# Fitting a nanobody to an archaeal ArsR-type domain

How does a binder cover hydrophobic side chains that lie among charged ones, without stranding a charge away from water? That is the problem posed by this site on the HTH arsR-type domain-containing protein of a Thermoprotei archaeon. None of these binders has been made or assayed, and every structure and outcome is a computed prediction.

Target sequence: MPEKILSVTEALRNPRRRLIVSYLIERLEVPFSKLARELNMSAGTLYNHLAILLRVGLINMYRKRGRVFVRINEELLINKRVNKCVSSV

Starting nanobody: QVQLQESGGGTVQPGGSLKLSCSAAPEISNSIGAFGWFRQAPGQEREFVAGIVWDIRITYYADSVKGRFTISRDNAMNAVYLQMNSVKAEDTAVYYCAASRGVLRPSRERSYDYWGQGTQVTVSS

The two are predicted to dock like this:
């Protein structure tokens, strides 16, 4: 397995990613620019964290009328045990 | 049948501490995505106190309790706790445990599917 494969648990060890997810769970969907302002992050920093959250499936990103939106993937949190990891490697 | 059971209520002096507990009946425990604590003082609307998203342990607090109260879970006991420190007279209320099959908007009363009967907390000299 490549060293860069992240689980939800690993992605959420970072305090800034926990803050992003915490905010999105309460708000559901937020424009990227608002998320950056509310969490006091540069756009570059926020983008790097969102890329990790997107890869592990905790969020979705999409465009509406030229604006980028970030949305929590609530189904992952309901239907899967994010802390349960059975190592077979 | 009782699906959520609170315990630990009582009388405490201002500045003191109290720990509330809530346990979920086995029939619902595997379906719970989030827990919350709410409170209602006489003549007041029920208000959010604290919430926790079970699997990822992300927590939420009302501004009035931040830094004083801590919500936590015990996975083995299927229980959630509210540690109340530095209590004030304004904390006097009936405290309700609530549980949701979902995880979204844990500060909203309507997010919760199950409710306990409540436990009284009284802060007095």
């Amino acid at each position: 397995m490549p060293e860069k494969i992240l689980s939800v648990t690993e992605a959420l060890r970072n305090p800034r990613r926990r803050l992003i997810v915490s905010y999105l769970i309460e708000r559901l969907e937020v424009p990227f620019s608002k998320l950056a302002r509310e969490l006091n992050m540069s756009a570059g920093t926020l983008y790097n964290h969102l890329a990790i959250l997107l890869r592990v499936g905790l969020i979705n990103m999409y465009r509406k009328r030229g604006r980028v939106f970030v949305r929590i993937n609530e189904e992952l949190l309901i239907n899967k045990r994010v802390n349960k990891c059975v190592s077979s490697v | 049948q009782v699906q959520l059971q609170e315990s630990g209520g009582g009388t405490v002096q201002p500045g003191g501490s109290l720990k509330l507990s809530c346990s979920a009946a086995p029939e619902i425990s595997n379906s719970i995505g989030a827990f919350g604590w709410f409170r209602q003082a006489p003549g007041q609307e029920r208000e959010f106190v604290a919430g926790i998203v079970w699997d990822i342990r992300i927590t939420y607090y009302a501004d009035s309790v931040k830094g004083r109260f801590t919500i936590s879970r015990d996975n083995a006991m299927n229980a959630v706790y509210l540690q109340m420190n530095s209590v004030k007279a304004e904390d006097t209320a009936v405290y309700y445990c609530a549980a949701s099959r979902g995880v979204l908007r844990p500060s909203r009363e309507r997010s919760y599917d199950y409710w306990g009967q409540g436990t009284q907390v009284t802060v007095s000299s």

Numbering runs sequentially along each chain, without an antibody scheme. The site is largely helical, with target L12, V21, I25 and L77 among R18, S22, E26, R27 and E74, and with L28, I78 and N79 in loops. The starting nanobody reaches it through CDR2 and CDR3. All mutations are in the binder, and each mutant is made from and compared with the incumbent, the best design so far.

## Y60H, L104F, S107T

This triple mutant is inferior by the score. In the incumbent, CDR2 Y60 hydrogen-bonds to the target's S22 backbone and lies against I25 and E26. In CDR3, L104 touches target L28 and E74, and S107 hydrogen-bonds to E26. The mutant cannot be placed reliably, so its contacts are unknown and no one mutation can be blamed.

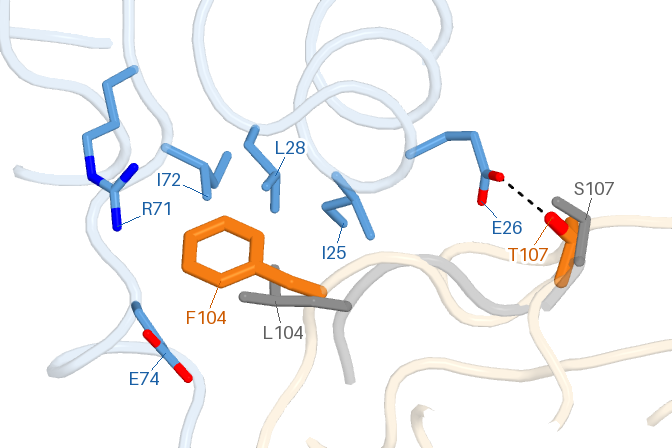
L104F and S107T near target I25, E26, L28 and E74, with old side chains gray, new ones orange and the target's residues blue. Throughout, dashed lines are the polar contacts of just the one model drawn; the discussion ignores those that don't recur across predictions.

## R105M

R105M is far inferior by the score. CDR3 R105 makes a backbone-to-backbone hydrogen bond with target I25 and rests against L28. Methionine could in principle do both, yet no dependable pose emerges, and the contacts do not explain why.

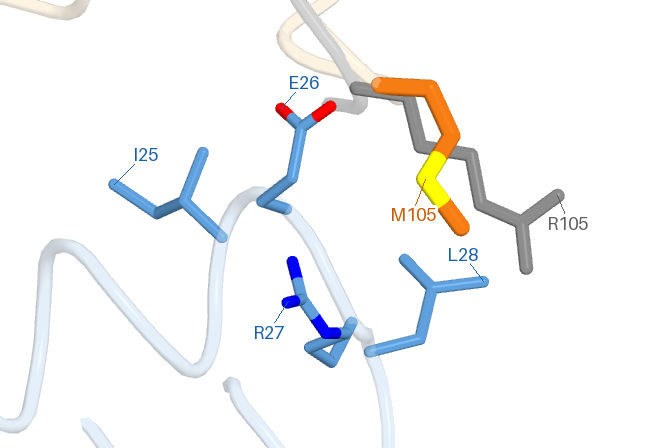
R105M laid onto the earlier pose, beside target I25 to L28.

## S107E

The score rates S107E far inferior. Serine hydrogen-bonds to target E26, whereas glutamate would bring one carboxylate toward another. Repulsion is a plausible cause, though the mutant's placement is too uncertain to confirm it.

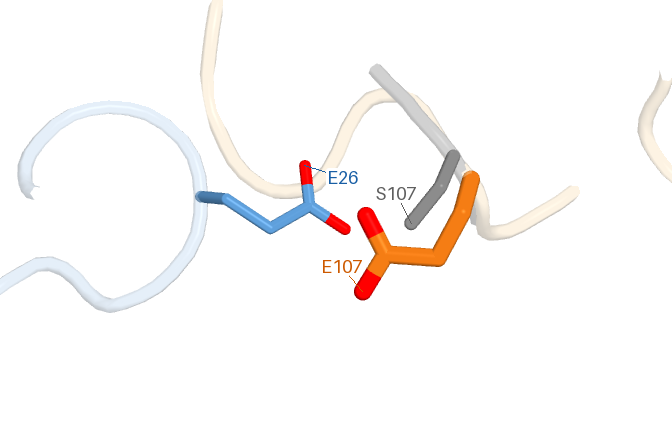
S107E laid onto the earlier pose, with target E26.

## V53T, D55N, I58V

Together these CDR2 mutations are far inferior by the score. Binder V53 covers target I25, I58 sits against V21 and S22, and D55 only grazes L77, K80 and R81. Threonine adds polarity and valine removes a carbon, which may weaken the hydrophobic fit, but there is no trustworthy pose to check.

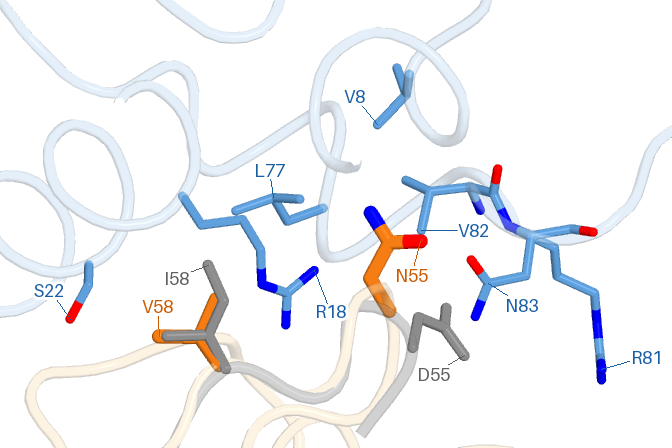
I58V and D55N laid onto the earlier pose, near target R18, S22, L77 and R81.

## D55E, I58K, L104Y

By the score, this combination is far inferior, and its pose is unresolved. It lengthens the peripheral acid at 55, puts a charge where I58 meets target V21, and sets a bulky phenol where L104 meets L28. Any of these could be responsible.

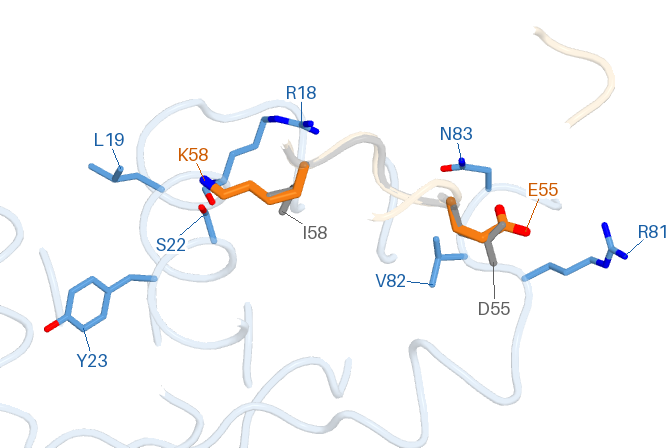
D55E and I58K laid onto the earlier pose, near target R18, S22 and R81.

## R57D

R57D is superior by the score and becomes the incumbent. Both residues at this CDR2 position hydrogen-bond through their backbone to target R18. Replacing a positive charge with a negative one beside that arginine probably improves the electrostatics, although no salt bridge appears. Elsewhere, binder Y60 adds a hydrogen bond to target S22, and R105 gains contact with E26.

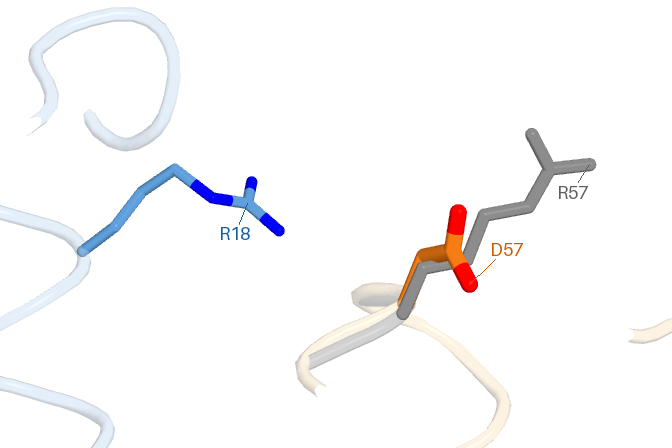
R57D beside target R18.

## N30D, G33N, D55S

The score finds this mutant superior, and all three mutations are carried forward. In CDR1, G33 has no steady contact, while N33 lies against target I78 and hydrogen-bonds to the N79 backbone. Position 30 goes from no steady contact to brushing K84. Position 55 gives up contact with V82 and just reaches L77, and binder Y60 and R105 lose their packing against E26. The new CDR1 foothold is an appealing explanation, but G33N is never tested alone.

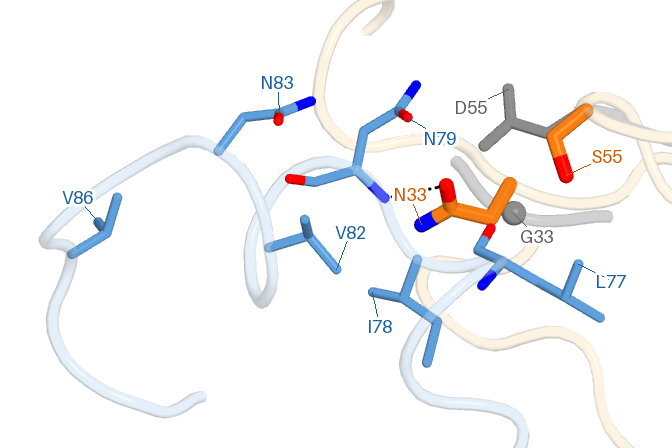
D55S and G33N near target L77, I78, N79 and V82.

## R105F

Phenylalanine at 105 is superior by the score and joins the incumbent. It keeps the backbone bond to target I25 and extends the side-chain contact from L28 to E26 and R27. Binder Y60 regains E26, and L104 now reaches I25. Given the methionine result, hydrophobicity alone seems insufficient, and the broad, rigid ring may be what suits this surface.

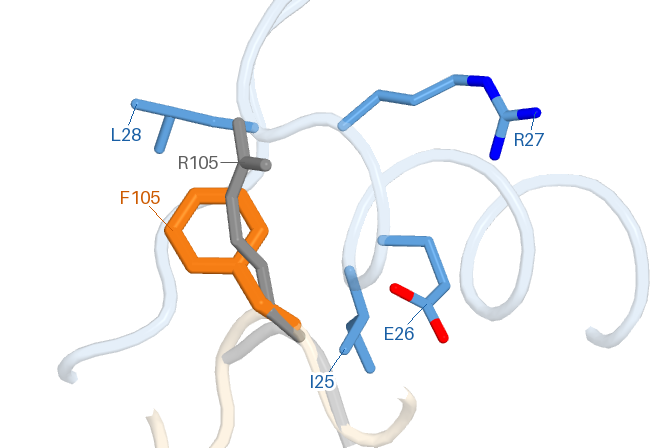
R105F against target I25, E26, R27 and L28.

## D57G

D57G proves far inferior by the score, with no credible placement on the target. The incumbent's bond to target R18 uses the backbone, which glycine retains. The cost may therefore come from losing the negative charge or from a more flexible CDR2.

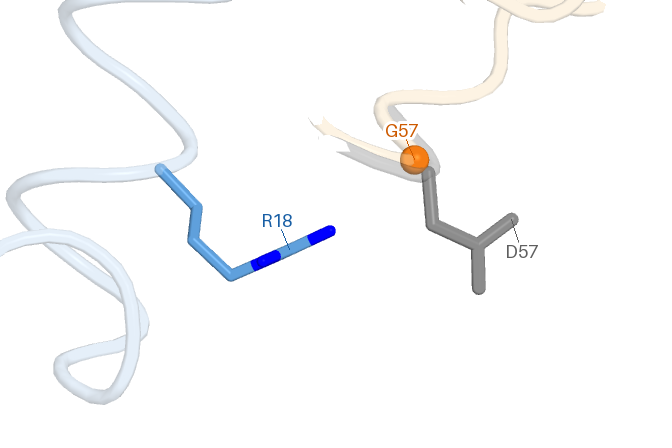
D57G laid onto the earlier pose, with target R18.

## D30Q

D30Q is about level by the score, so the incumbent stays. D30 now skims target N79, and Q30 forms a backbone hydrogen bond to it. An exposed bond at the rim may do little more than replace one to water.

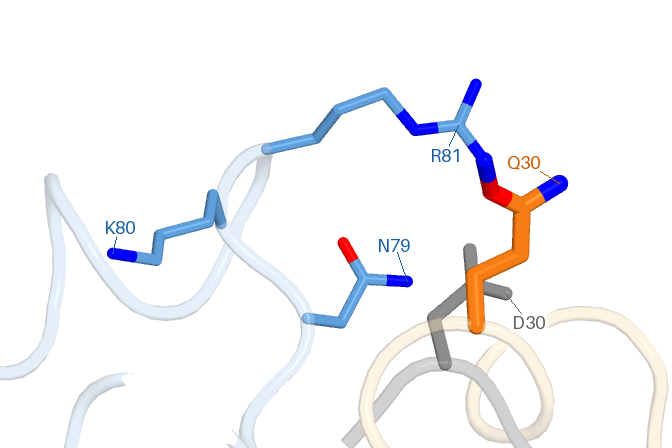
D30Q near target N79, K80 and R81.

## N33Q, Y60H, P106Y

This set is far inferior by the score. Q33 preserves the contacts with target I78 and N79. Y106, like proline, lies against I25 and E26, and it adds a backbone bond to E26. H60 keeps a hydrogen bond to S22 but loses the bond to its backbone and the packing along S22, I25 and E26.

Binder V53 also leaves I25 and F105 leaves R27, while S55 reaches N79, I58 reaches L12 and R108 forms a salt bridge with E26. The gains seem not to repay the lost coverage of the helix, though the mutations cannot be separated.

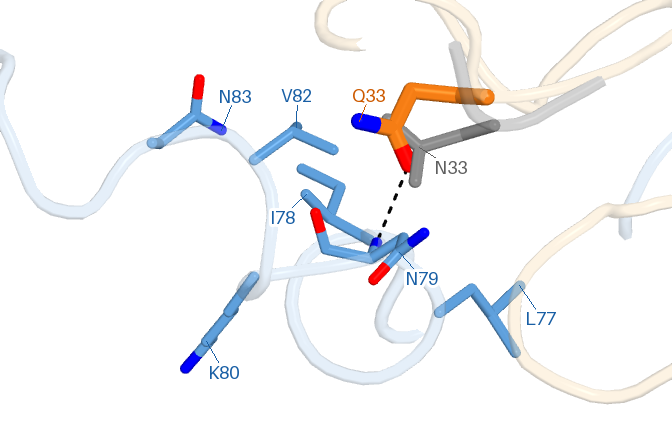
N33Q near target L77, I78 and N79.

## R108Y

By the score, R108Y is far inferior, and its position on the target is uncertain. CDR3 R108 has only a glancing contact with target E26, which hardly explains so large a loss. Its charge may complement that glutamate, or it may support the loop's shape.

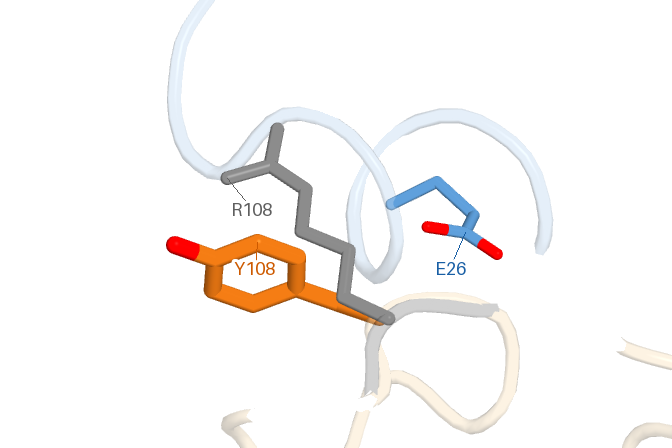
R108Y laid onto the earlier pose, with target E26.

## D30N

Restoring N30 leaves the score essentially unchanged, and D30 is kept. Aspartate grazes target N79, and asparagine grazes N79 and V82. This suggests that N30D contributes little to the earlier triple mutant's gain.

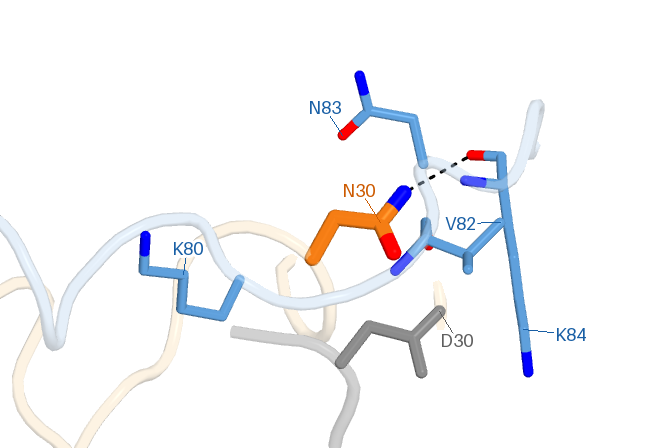
D30N near target K80, V82, N83 and K84.

## D57G, V103L, F105R

The mutant is far inferior by the score. G57 keeps the backbone bond to target R18. V103 touches E74 and L77, whereas L103 touches I25, L77 and I78. R105 retains the I25 bond and L28 contact but gives up E26 and R27, and binder Y60 loses one bond to S22 and its packing against E26. The result agrees with the single mutants at 57 and 105, leaving V103L's own effect unknown.

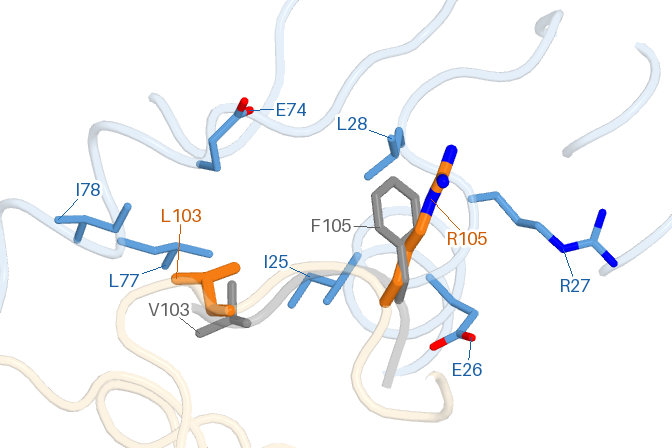
F105R and V103L near target I25, E26, R27, L28, L77 and I78.

## R110E

The score is roughly indifferent to R110E, and the mutation is not adopted. Neither side chain at this CDR3 position contacts the target steadily, which probably explains why a charge reversal is tolerated.

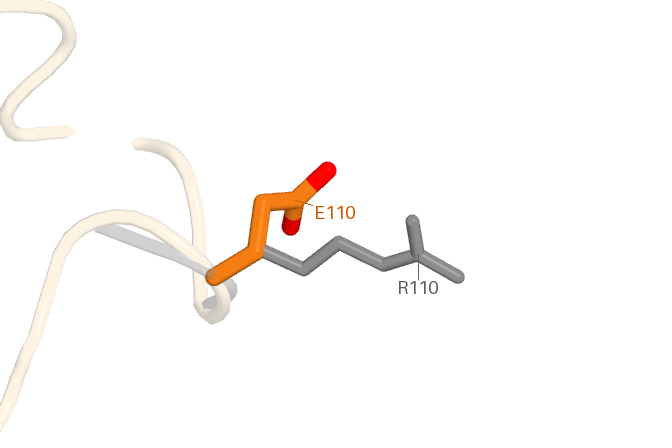
R110E, with no target residue close enough to be drawn.

## Y60N, F105Y, S107Y

These mutations together are inferior by the score. Y105 reproduces phenylalanine's contacts. N60 keeps only the bond to the target's S22 backbone, and Y107 keeps a backbone bond to E26 but trades serine's side-chain bond for packing. Binder I58 gains L12 and R18, and T59 gains a backbone bond to S22, while D57 loses its bond to R18. The losses at 60 and 107 are plausible causes, but neither is isolated.

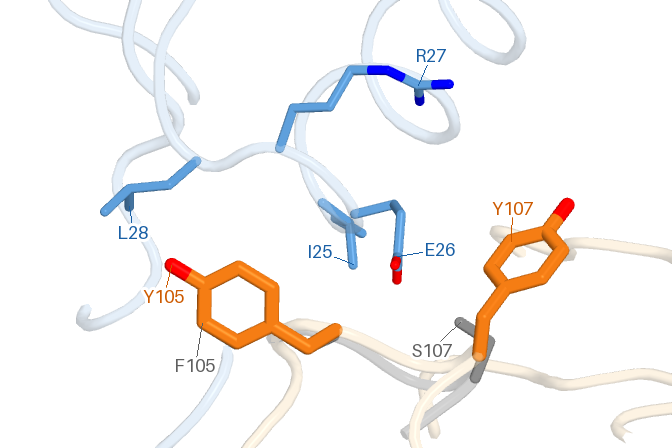
F105Y and S107Y beside target I25 to L28.

## The final design

The best design is the incumbent established by R105F, carrying N30D, G33N, D55S, R57D and R105F. It is far superior to the start by the score, and its interface is predicted with confidence.

Final nanobody: QVQLQESGGGTVQPGGSLKLSCSAAPEISDSINAFGWFRQAPGQEREFVAGIVWSIDITYYADSVKGRFTISRDNAMNAVYLQMNSVKAEDTAVYYCAASRGVLFPSRERSYDYWGQGTQVTVSS

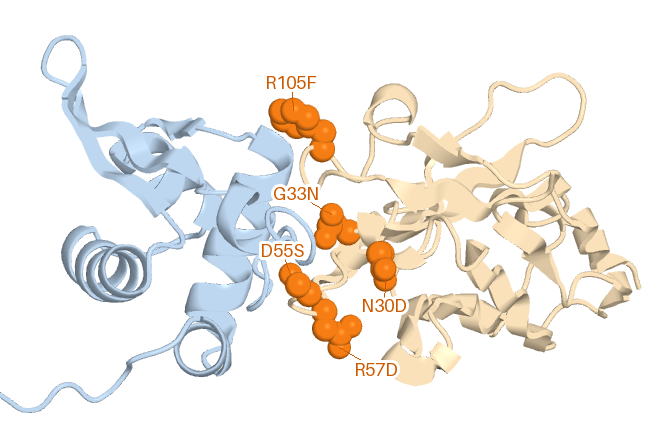
The final complex, with the target pale blue, the binder pale orange and the side chains that differ from the start as orange spheres.

## What this target wants from a binder

The predictions favor close coverage of the target from V21 to L28. Binder F105 supplies an aromatic ring and a backbone bond to I25, Y60 combines packing with hydrogen bonds to S22, and P106 covers I25 and E26. Aliphatic V53, I56, I58, V103 and L104 meet target L12, V21, I25, L28 and L77. Support for Y60 and these nonpolar neighbors comes only from contacts and combined mutations.

Around that core, the predictions favor aspartate at 57 near target R18, and serine at 107 with arginine at 108 near E26. N33 and S55, introduced together, bond in the final model to the backbones of target N79 and L77. Positions 30 and 110 tolerate the changes tried.

The predictions disfavor glycine at 57, methionine at 105, glutamate at 107 and tyrosine at 108. Arginine is a poorer choice at both 57 and 105, and every combination that replaces Y60 with a smaller side chain is inferior.